Designing a minibinder against L-rhamnose mutarotase

The target is L-rhamnose mutarotase from Staphylococcaceae.

Target sequence: MNKIANVMYVKKGCYEEYKKRHDLIWPEMKEMLKNHGVSNYHIYLNEKNGELFTVLDIENQSLYSEIANHKICQEWWDYMADIMYVNSDNSPKYQLLKEVFFLE

Starting binder: SNLRRYRRYNAAAERAYRALRRGGDGARAARRELTRIHRKFPHLGASIAQLGLEDPRISPRDRAFFRRLLRDYRRVIRS

Co-folded model of the target and the binder:
């Protein structure tokens, strides 16, 4: 089990909408994430600037990488694109974060 | 725009869900509204149904209603 962290960006004025959409995450989207080895998925919002810090566990990188090709993931990106900063294919703009400390 | 449309669907679903939790005279209209939302936006309908099945305050009748929505959703996403 590997841990990943990254940052994404939600548009100003859309913070409550972002939370509401995730409170009602689609069952197929949730099931797809679980079937691709994702667990303990946390998203933290910095309300000063719209940064969305994600931390999640993945079973392995190969399985995780397949998520982007799944139809439900692409539909979720299209759904979320109006409130996030996105690439041309509607995938979220993101930066992978480096772990610099762990305490067991 | 899509933002306004999605906000309206989400708001309508929240109102209908709260009406189901309250019970009484509004429950039938709430189930009709959730059926309408489910037809237009099956992913959201399925989300509400799953929330309802995890909520201990939901009646046996409404639990059965939510199970039907999830069965219909699973059929739709397979086609």
């Amino acid at each position: 089990m590997n841990k990943i962290a990254n940052v994404m960006y939600v548009k100003k004025g859309c913070y409550e909408e972002y939370k509401k959409r995730h409170d009602l995450i689609w069952p197929e989207m949730k099931e797809m994430l679980k079937n691709h080895g994702v667990s303990n998925y946390h998203i933290y919002l910095n309300e000063k600037n719209g940064e969305l810090f994600t931390v999640l566990d993945i079973e392995n990188q190969s399985l995780y990488s397949e998520i982007a090709n799944h139809k439900i993931c692409q539909e979720w990106w299209d759904y979320m694109a109006d409130i996030m900063y996105v690439n041309s294919d509607n995938s979220p703009k993101y930066q992978l974060l480096k772990e610099v400390f762990f305490l067991e | 725009s899509n933002l306004r449309r999605y906000r309206r669907y989400n708001a309508a679903a929240e109102r209908a869900y709260r009406a189901l939790r309250r019970g009484g005279d509004g429950a039938r209209a709430a189930r009709r509204e959730l059926t309408r939302i489910h037809r237009k936006f099956p992913h959201l309908g399925a989300s509400i149904a799953q929330l309802g099945l995890e909520d201990p305050r939901i009646s046996p009748r409404d639990r059965a209603f939510f199970r039907r929505l999830l069965r219909d959703y699973r059929r739709v996403i397979r086609s």

None of these binders has been made or assayed, so every structure and outcome here is a computed prediction.

Round 1 tries Glu14Asp in the binder's first helix, where the glutamate only grazes the target's Lys20. The edit is predicted to be neutral, and the starting design remains the baseline. Aspartate keeps the charge and the same glancing contact, which is probably too marginal for side-chain length to matter.

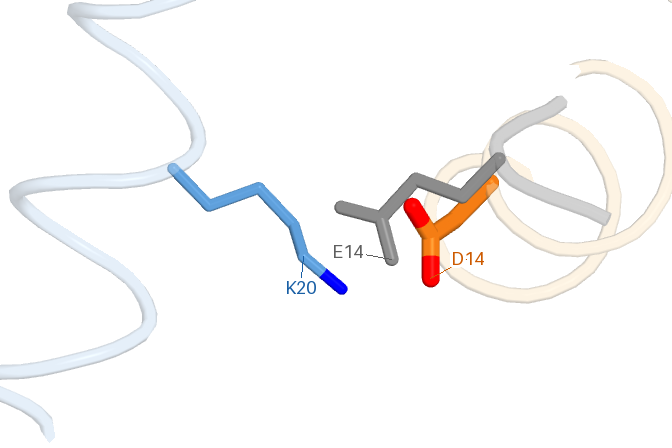
Glu14Asp beside the target's Lys20, with the old side chain in gray, the new one in orange and target residues in blue. In every panel, a dashed line is a polar contact in that particular model; the text counts only contacts that most of the models share.

Round 2 makes Ala46Leu in the binder's third helix, replacing a methyl group that rests on the target's Pro27. The variant scores far below the baseline and is dropped. It has no reliably modelled binding position, so its contacts cannot be read, but leucine is plausibly too large for the space beside the proline.

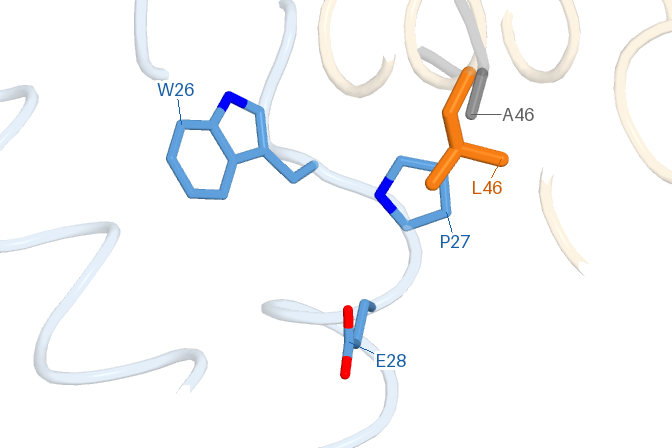
Ala46Leu, laid onto the earlier design's pose, near the target's Trp26, Pro27 and Glu28.

In round 3 the edit is Leu3Phe, near the start of the first helix. The leucine lies against the target's Asp82 and hydrogen bonds to it through the backbone. Predicted affinity is essentially unchanged, so leucine stays. Phenylalanine still meets Asp82, but that hydrogen bond goes, as does one from the binder's Tyr73 to the backbone of the target's Glu28. The contacts do not explain why these losses cost nothing.

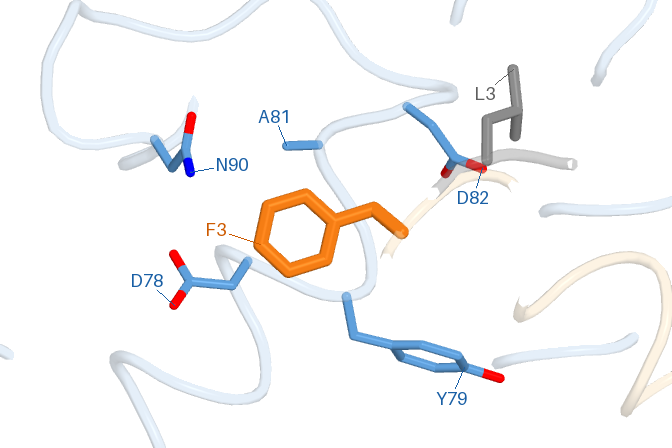
Leu3Phe, with the old binder laid onto the new pose, near the target's Asp78, Tyr79 and Asp82.

Round 4 takes the alanine that sits on the target's Pro27 and makes Ala46Gly. This is predicted to be helpful and becomes the baseline. Glycine hardly reaches Pro27, but the binder's fourth helix engages further: Leu70 settles on the proline, while Arg74 and Arg78 form salt bridges with the target's Glu28. Removing the methyl group may let the binder sit closer, which would also explain the trouble with leucine.

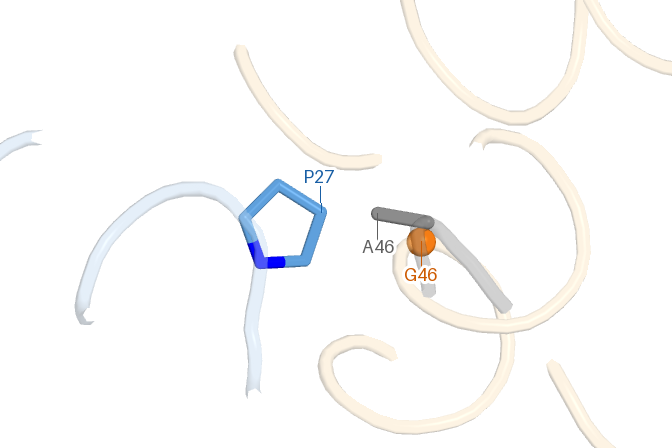
Ala46Gly next to the target's Pro27.

Round 5 tests Tyr73Phe in the fourth helix. The tyrosine lies across the target's Pro27 and Glu28 and hydrogen bonds to the Glu28 backbone. Predicted affinity is much lower, and tyrosine is retained. The model finds no dependable placement for this variant. Since the two residues differ only by a hydroxyl, that group probably helps anchor the binder.

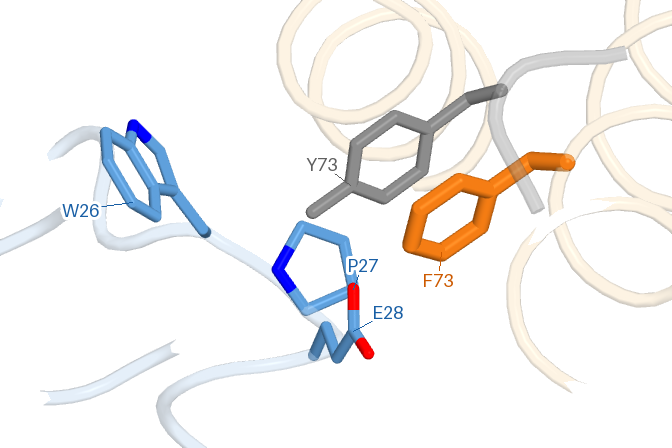
Tyr73Phe by the target's Trp26, Pro27 and Glu28.

Round 6 brings Asn10Arg to the first helix, where the asparagine hydrogen bonds to the target's Glu17. The variant scores above the baseline and replaces it. Arginine forms a salt bridge with Glu17 and lies along the target's Lys20 and Leu24, although its charge comes close to the like charges of Lys20 and Arg21. Elsewhere, the binder's Glu54 pairs with the target's Lys30, while binder residues Leu3, Phe41 and His43 lose contacts with Asp82, Tyr79 and Glu75, respectively. The likely advantage is reach, since a longer side chain can hold Glu17 with its polar tip and add packing along its stem.

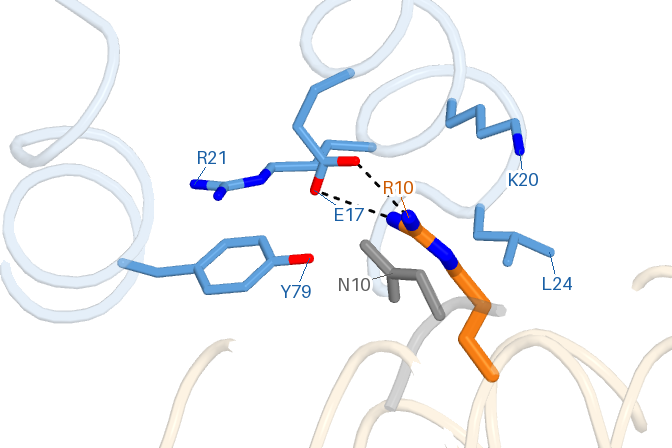
Asn10Arg among the target's Glu17, Lys20, Arg21 and Leu24.

Round 7 moves one turn back along that helix for Tyr6Val. In the baseline, this tyrosine both touches and hydrogen bonds to the target's Tyr79. The edit is predicted to be beneficial and is carried forward. Valine keeps only the packing, but the binder's Asn2 now rests on and hydrogen bonds to the target's Asp82, and its Leu3 meets Glu17. The binder's Glu54 lets go of Lys30. A compact nonpolar residue may allow the start of the helix to lie closer to the target.

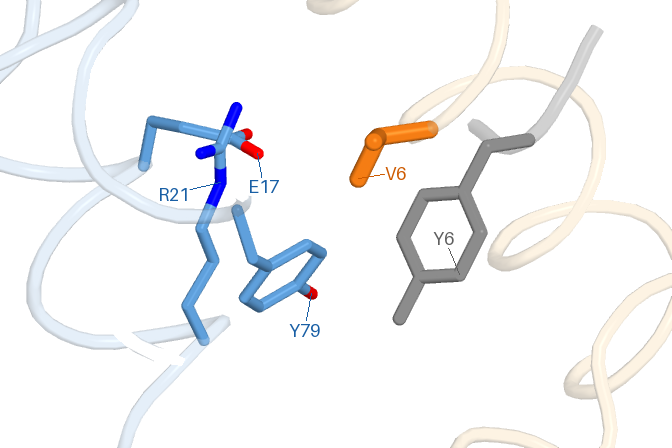
Tyr6Val near the target's Glu17, Arg21 and Tyr79.

Round 8 follows with Val6Glu, changing the valine that leans on the target's Tyr79. Predicted affinity is lower, so valine remains. Glutamate still touches Tyr79 and the binder's Glu54 regains its salt bridge, but the contacts just gained by the binder's Asn2 and Leu3 disappear. A longer, acidic side chain probably sits less well near the target's Glu17 and Asp82.

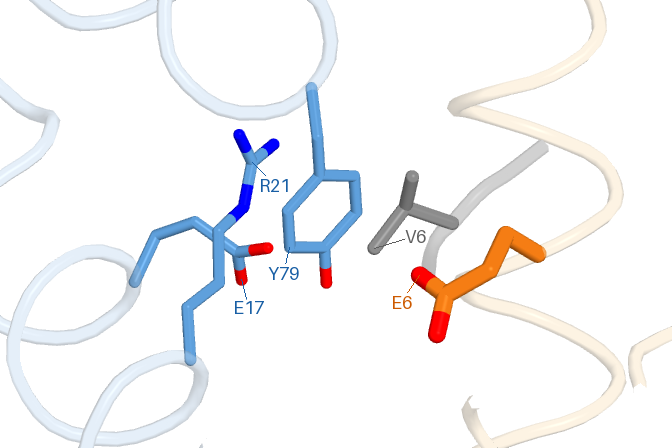
Val6Glu with the target's Glu17, Arg21 and Tyr79.

Round 9 applies Tyr73Phe to the current baseline, where the tyrosine still covers the target's Pro27 and Glu28 and bonds to the Glu28 backbone. The edit is predicted to be strongly deleterious and is rejected again. This time the contacts can be read: the ring keeps its packing, but the hydrogen bond is gone, the binder's Leu70 leaves Pro27 and its Arg78 leaves Glu28. The hydroxyl appears to help position the fourth helix, even though round 3 tolerated the loss of this bond with tyrosine still present.

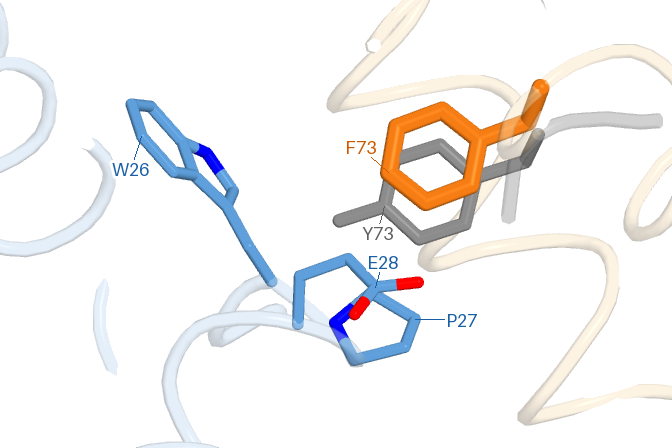
Tyr73Phe against the target's Trp26, Pro27 and Glu28.

Round 10 reverses a charge with Arg10Asp. The arginine pairs with the target's Glu17 and lies on Lys20 and Leu24, close to Arg21. The variant scores well below the baseline and is discarded. Aspartate loses the salt bridge and the packing, and puts a negative charge beside Glu17. Short reach and repulsion probably both contribute.

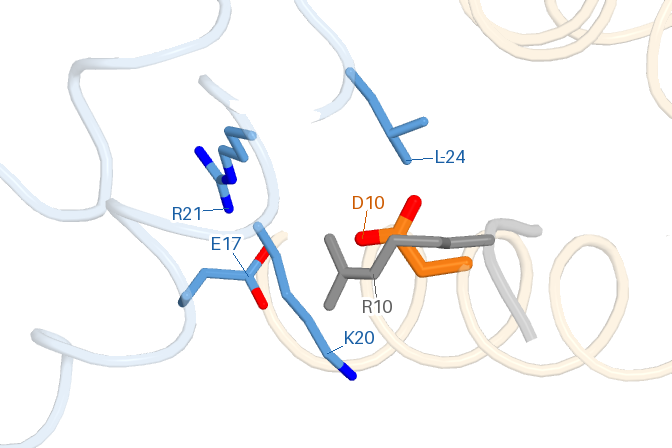
Arg10Asp facing the target's Glu17, Lys20, Arg21 and Leu24.

The edit in round 11 is Gln50Glu, at a third-helix position that rests on the target's Pro27. It is predicted to be harmless but no improvement, and the baseline stands. Glutamate preserves the packing and adds a salt bridge to the target's Lys30. Such surface pairs often gain little, because both charges already interact well with water.

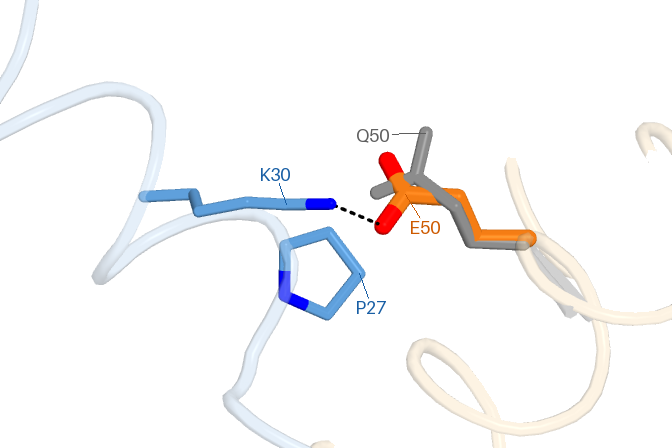
Gln50Glu beside the target's Pro27 and Lys30.

Round 12 tries Arg10Gln, replacing the arginine that bridges to the target's Glu17 and runs along Lys20 and Leu24. Predicted affinity stays about level, and arginine is kept. Glutamine hydrogen bonds to Glu17 and still lies on Lys20, which now forms a salt bridge with the binder's Glu14. Positive charge thus seems dispensable here. A fairly long neutral donor may make up for the lost ion pair by avoiding repulsion from the target's Lys20 and Arg21.

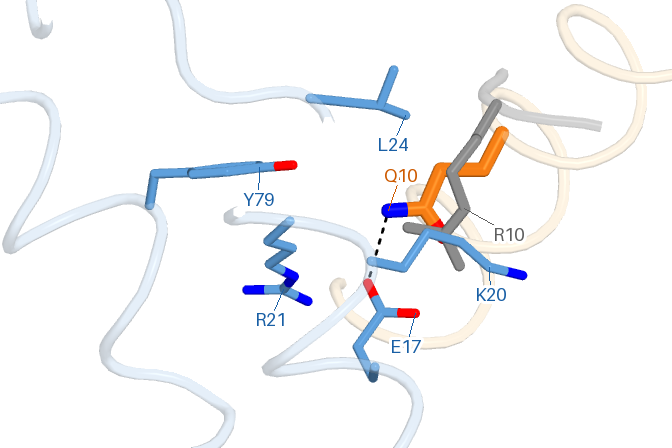
Arg10Gln near the target's Glu17, Lys20, Arg21 and Leu24.

In round 13, Arg7Met replaces another first-helix arginine that forms a salt bridge with the target's Glu17. The variant scores alongside the baseline and is not adopted. Methionine only brushes Glu17, while the binder's Gln50 picks up a hydrogen bond to the target's Lys30. With the binder's Arg10 available to pair with Glu17, Arg7 may be largely redundant.

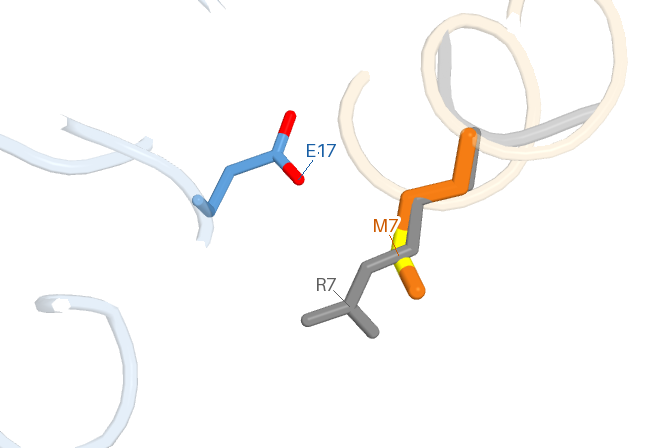
Arg7Met next to the target's Glu17.

Round 14 makes Arg10Tyr, putting an aromatic ring where arginine holds the target's Glu17 and touches Lys20 and Leu24. This is predicted to be very harmful, and the baseline is unchanged. Tyrosine lies against the target's Lys20, Arg21 and Leu24 and hydrogen bonds to Tyr79, but makes no bond to Glu17. Packing and a different polar partner apparently cannot replace that interaction.

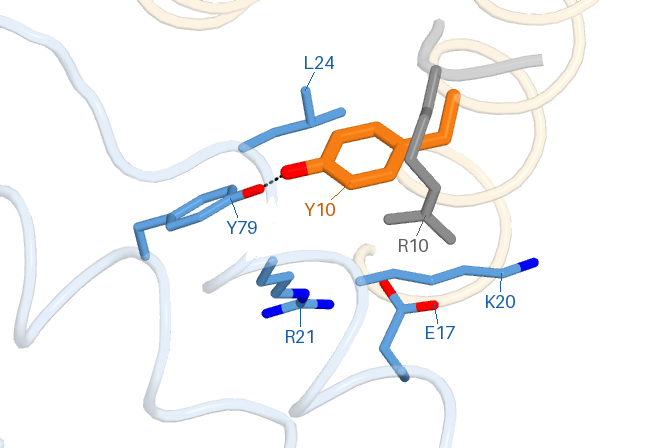
Arg10Tyr amid the target's Glu17, Lys20, Arg21, Leu24 and Tyr79.

Round 15 trims the fourth-helix isoleucine that leans on the target's Glu28, with Ile77Val. The predicted effect is neutral, so isoleucine stays. Valine maintains the contact, suggesting that the extra carbon adds little.

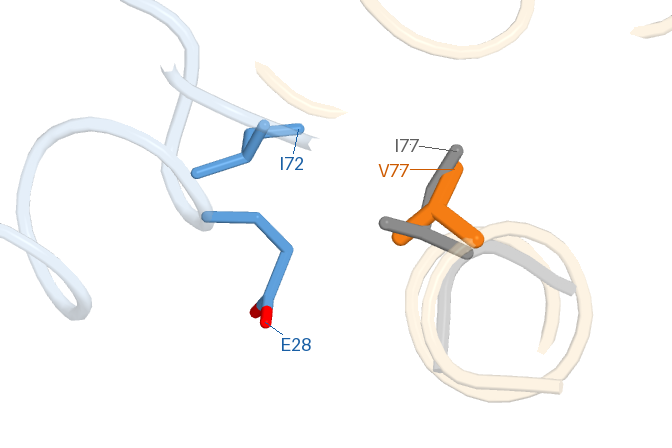
Ile77Val by the target's Glu28 and Ile72.

Round 16 tests Arg74Lys in the same helix, where the arginine is salt bridged to the target's Glu28. Predicted affinity hardly moves, and the edit is not carried forward. Lysine merely skims the target's Glu28 and Glu31. The binder's Arg78 still pairs with Glu28, which may cushion the loss.

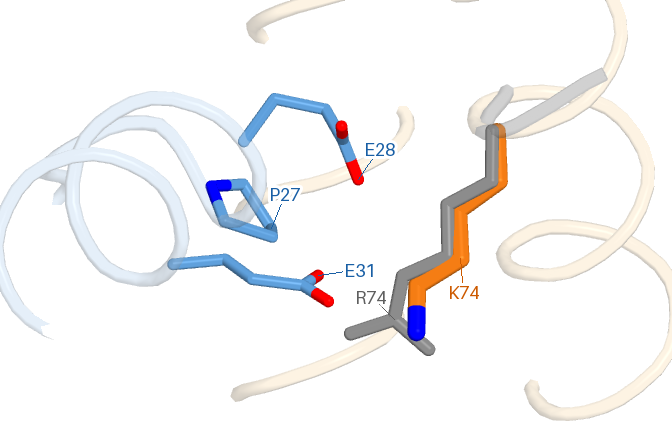
Arg74Lys near the target's Pro27, Glu28 and Glu31.

Round 17 makes Gln50Pro, replacing the glutamine that lies on the target's Pro27. The variant scores below the baseline and is set aside. The new proline scarcely meets the target, and the binder loses hydrogen bonds from His43 to Glu75, from Ser47 to the Ile25 backbone and from Tyr73 to the Glu28 backbone. Unlike glutamine or glutamate, proline lacks the backbone NH that a helix relies on, so it probably distorts the third helix and shifts its neighbors.

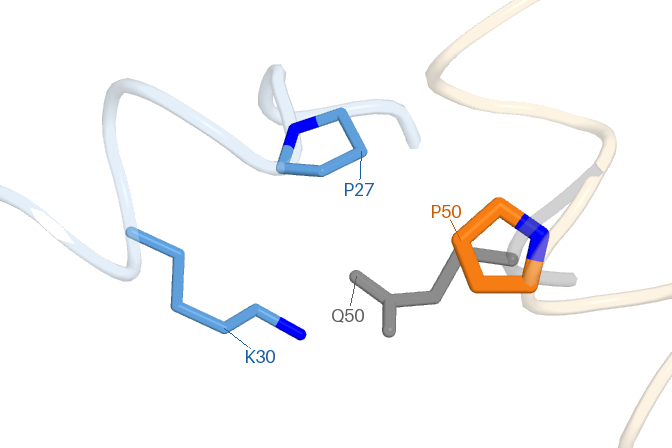
Gln50Pro with the target's Pro27 and Lys30.

Round 18 tries Asn2Lys near the binder's N-terminus, where the asparagine touches and hydrogen bonds to the target's Asp82. The edit is predicted to be neutral, leaving asparagine in place. Lysine bonds to the backbone of the target's Asp78 and Tyr79 and rests on Tyr79 and Asp82. The binder's Glu54 pairs with Lys30, while its Leu3 loses a backbone hydrogen bond to Asp82, present in this baseline. These exchanges seem to cancel out.

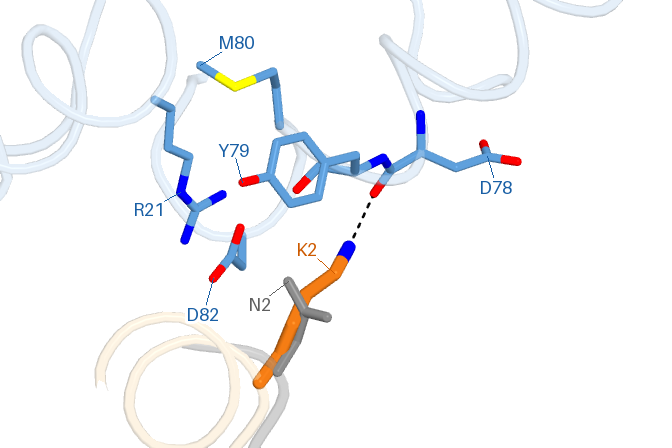
Asn2Lys near the target's Asp78, Tyr79 and Asp82.

Round 19 makes Arg10Ala, cutting back the side chain that pairs with the target's Glu17 and lies over Lys20 and Leu24. Predicted affinity is far lower, and arginine stays. Alanine has no persistent contact with the target. It brings neither charge nor bulk, so the result suggests that the missing interactions are themselves costly.

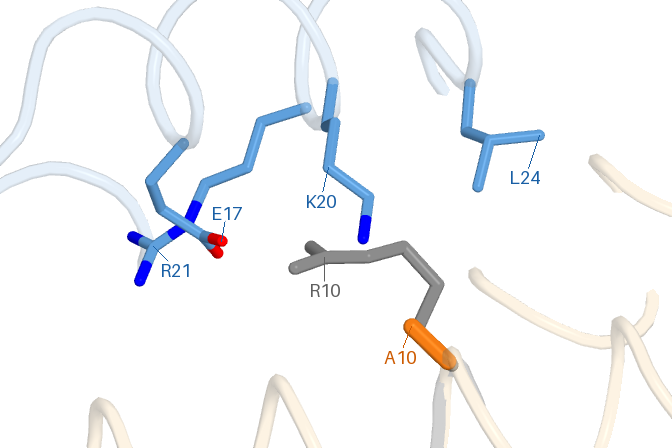
Arg10Ala opposite the target's Glu17, Lys20, Arg21 and Leu24.

The best design overall is the baseline set in round 7, carrying Ala46Gly, Asn10Arg and Tyr6Val. Its predicted affinity is much higher than that of the starting design, and its interface is modelled with confidence.

Final binder: SNLRRVRRYRAAAERAYRALRRGGDGARAARRELTRIHRKFPHLGGSIAQLGLEDPRISPRDRAFFRRLLRDYRRVIRS

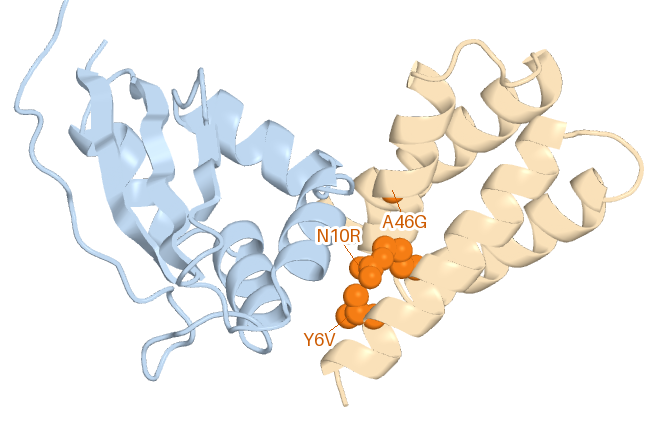
The final complex, with the target in pale blue, the binder in pale orange and the side chains that differ from the start as orange spheres.

The predictions favor a binder that holds two parts of this target. At the target's Pro27 and Glu28, they call for tyrosine at binder position 73, with its ring on both residues and its hydroxyl at the Glu28 backbone. Glycine is preferred at position 46, apparently making room for Leu70 to reach Pro27 and for Arg74 and Arg78 to reach Glu28. The binder's Ser47 and His43 add hydrogen bonds nearby, though neither was edited.

At the target's Glu17 and Lys20, the predictions favor a long, flexible hydrogen-bond donor at binder position 10, with arginine and glutamine about equal. Position 6 does best with compact, nonpolar valine against the target's Tyr79, which lets the binder's Asn2 reach Asp82. Positions 2, 3, 7, 14, 74 and 77 each tolerate the substitution tried, and position 50 accepts glutamate, though its added salt bridge brings no predicted gain. The choices to avoid are bulk at 46, phenylalanine at 73, proline at 50, glutamate at 6, and any residue at 10 that cannot bond to the target's Glu17.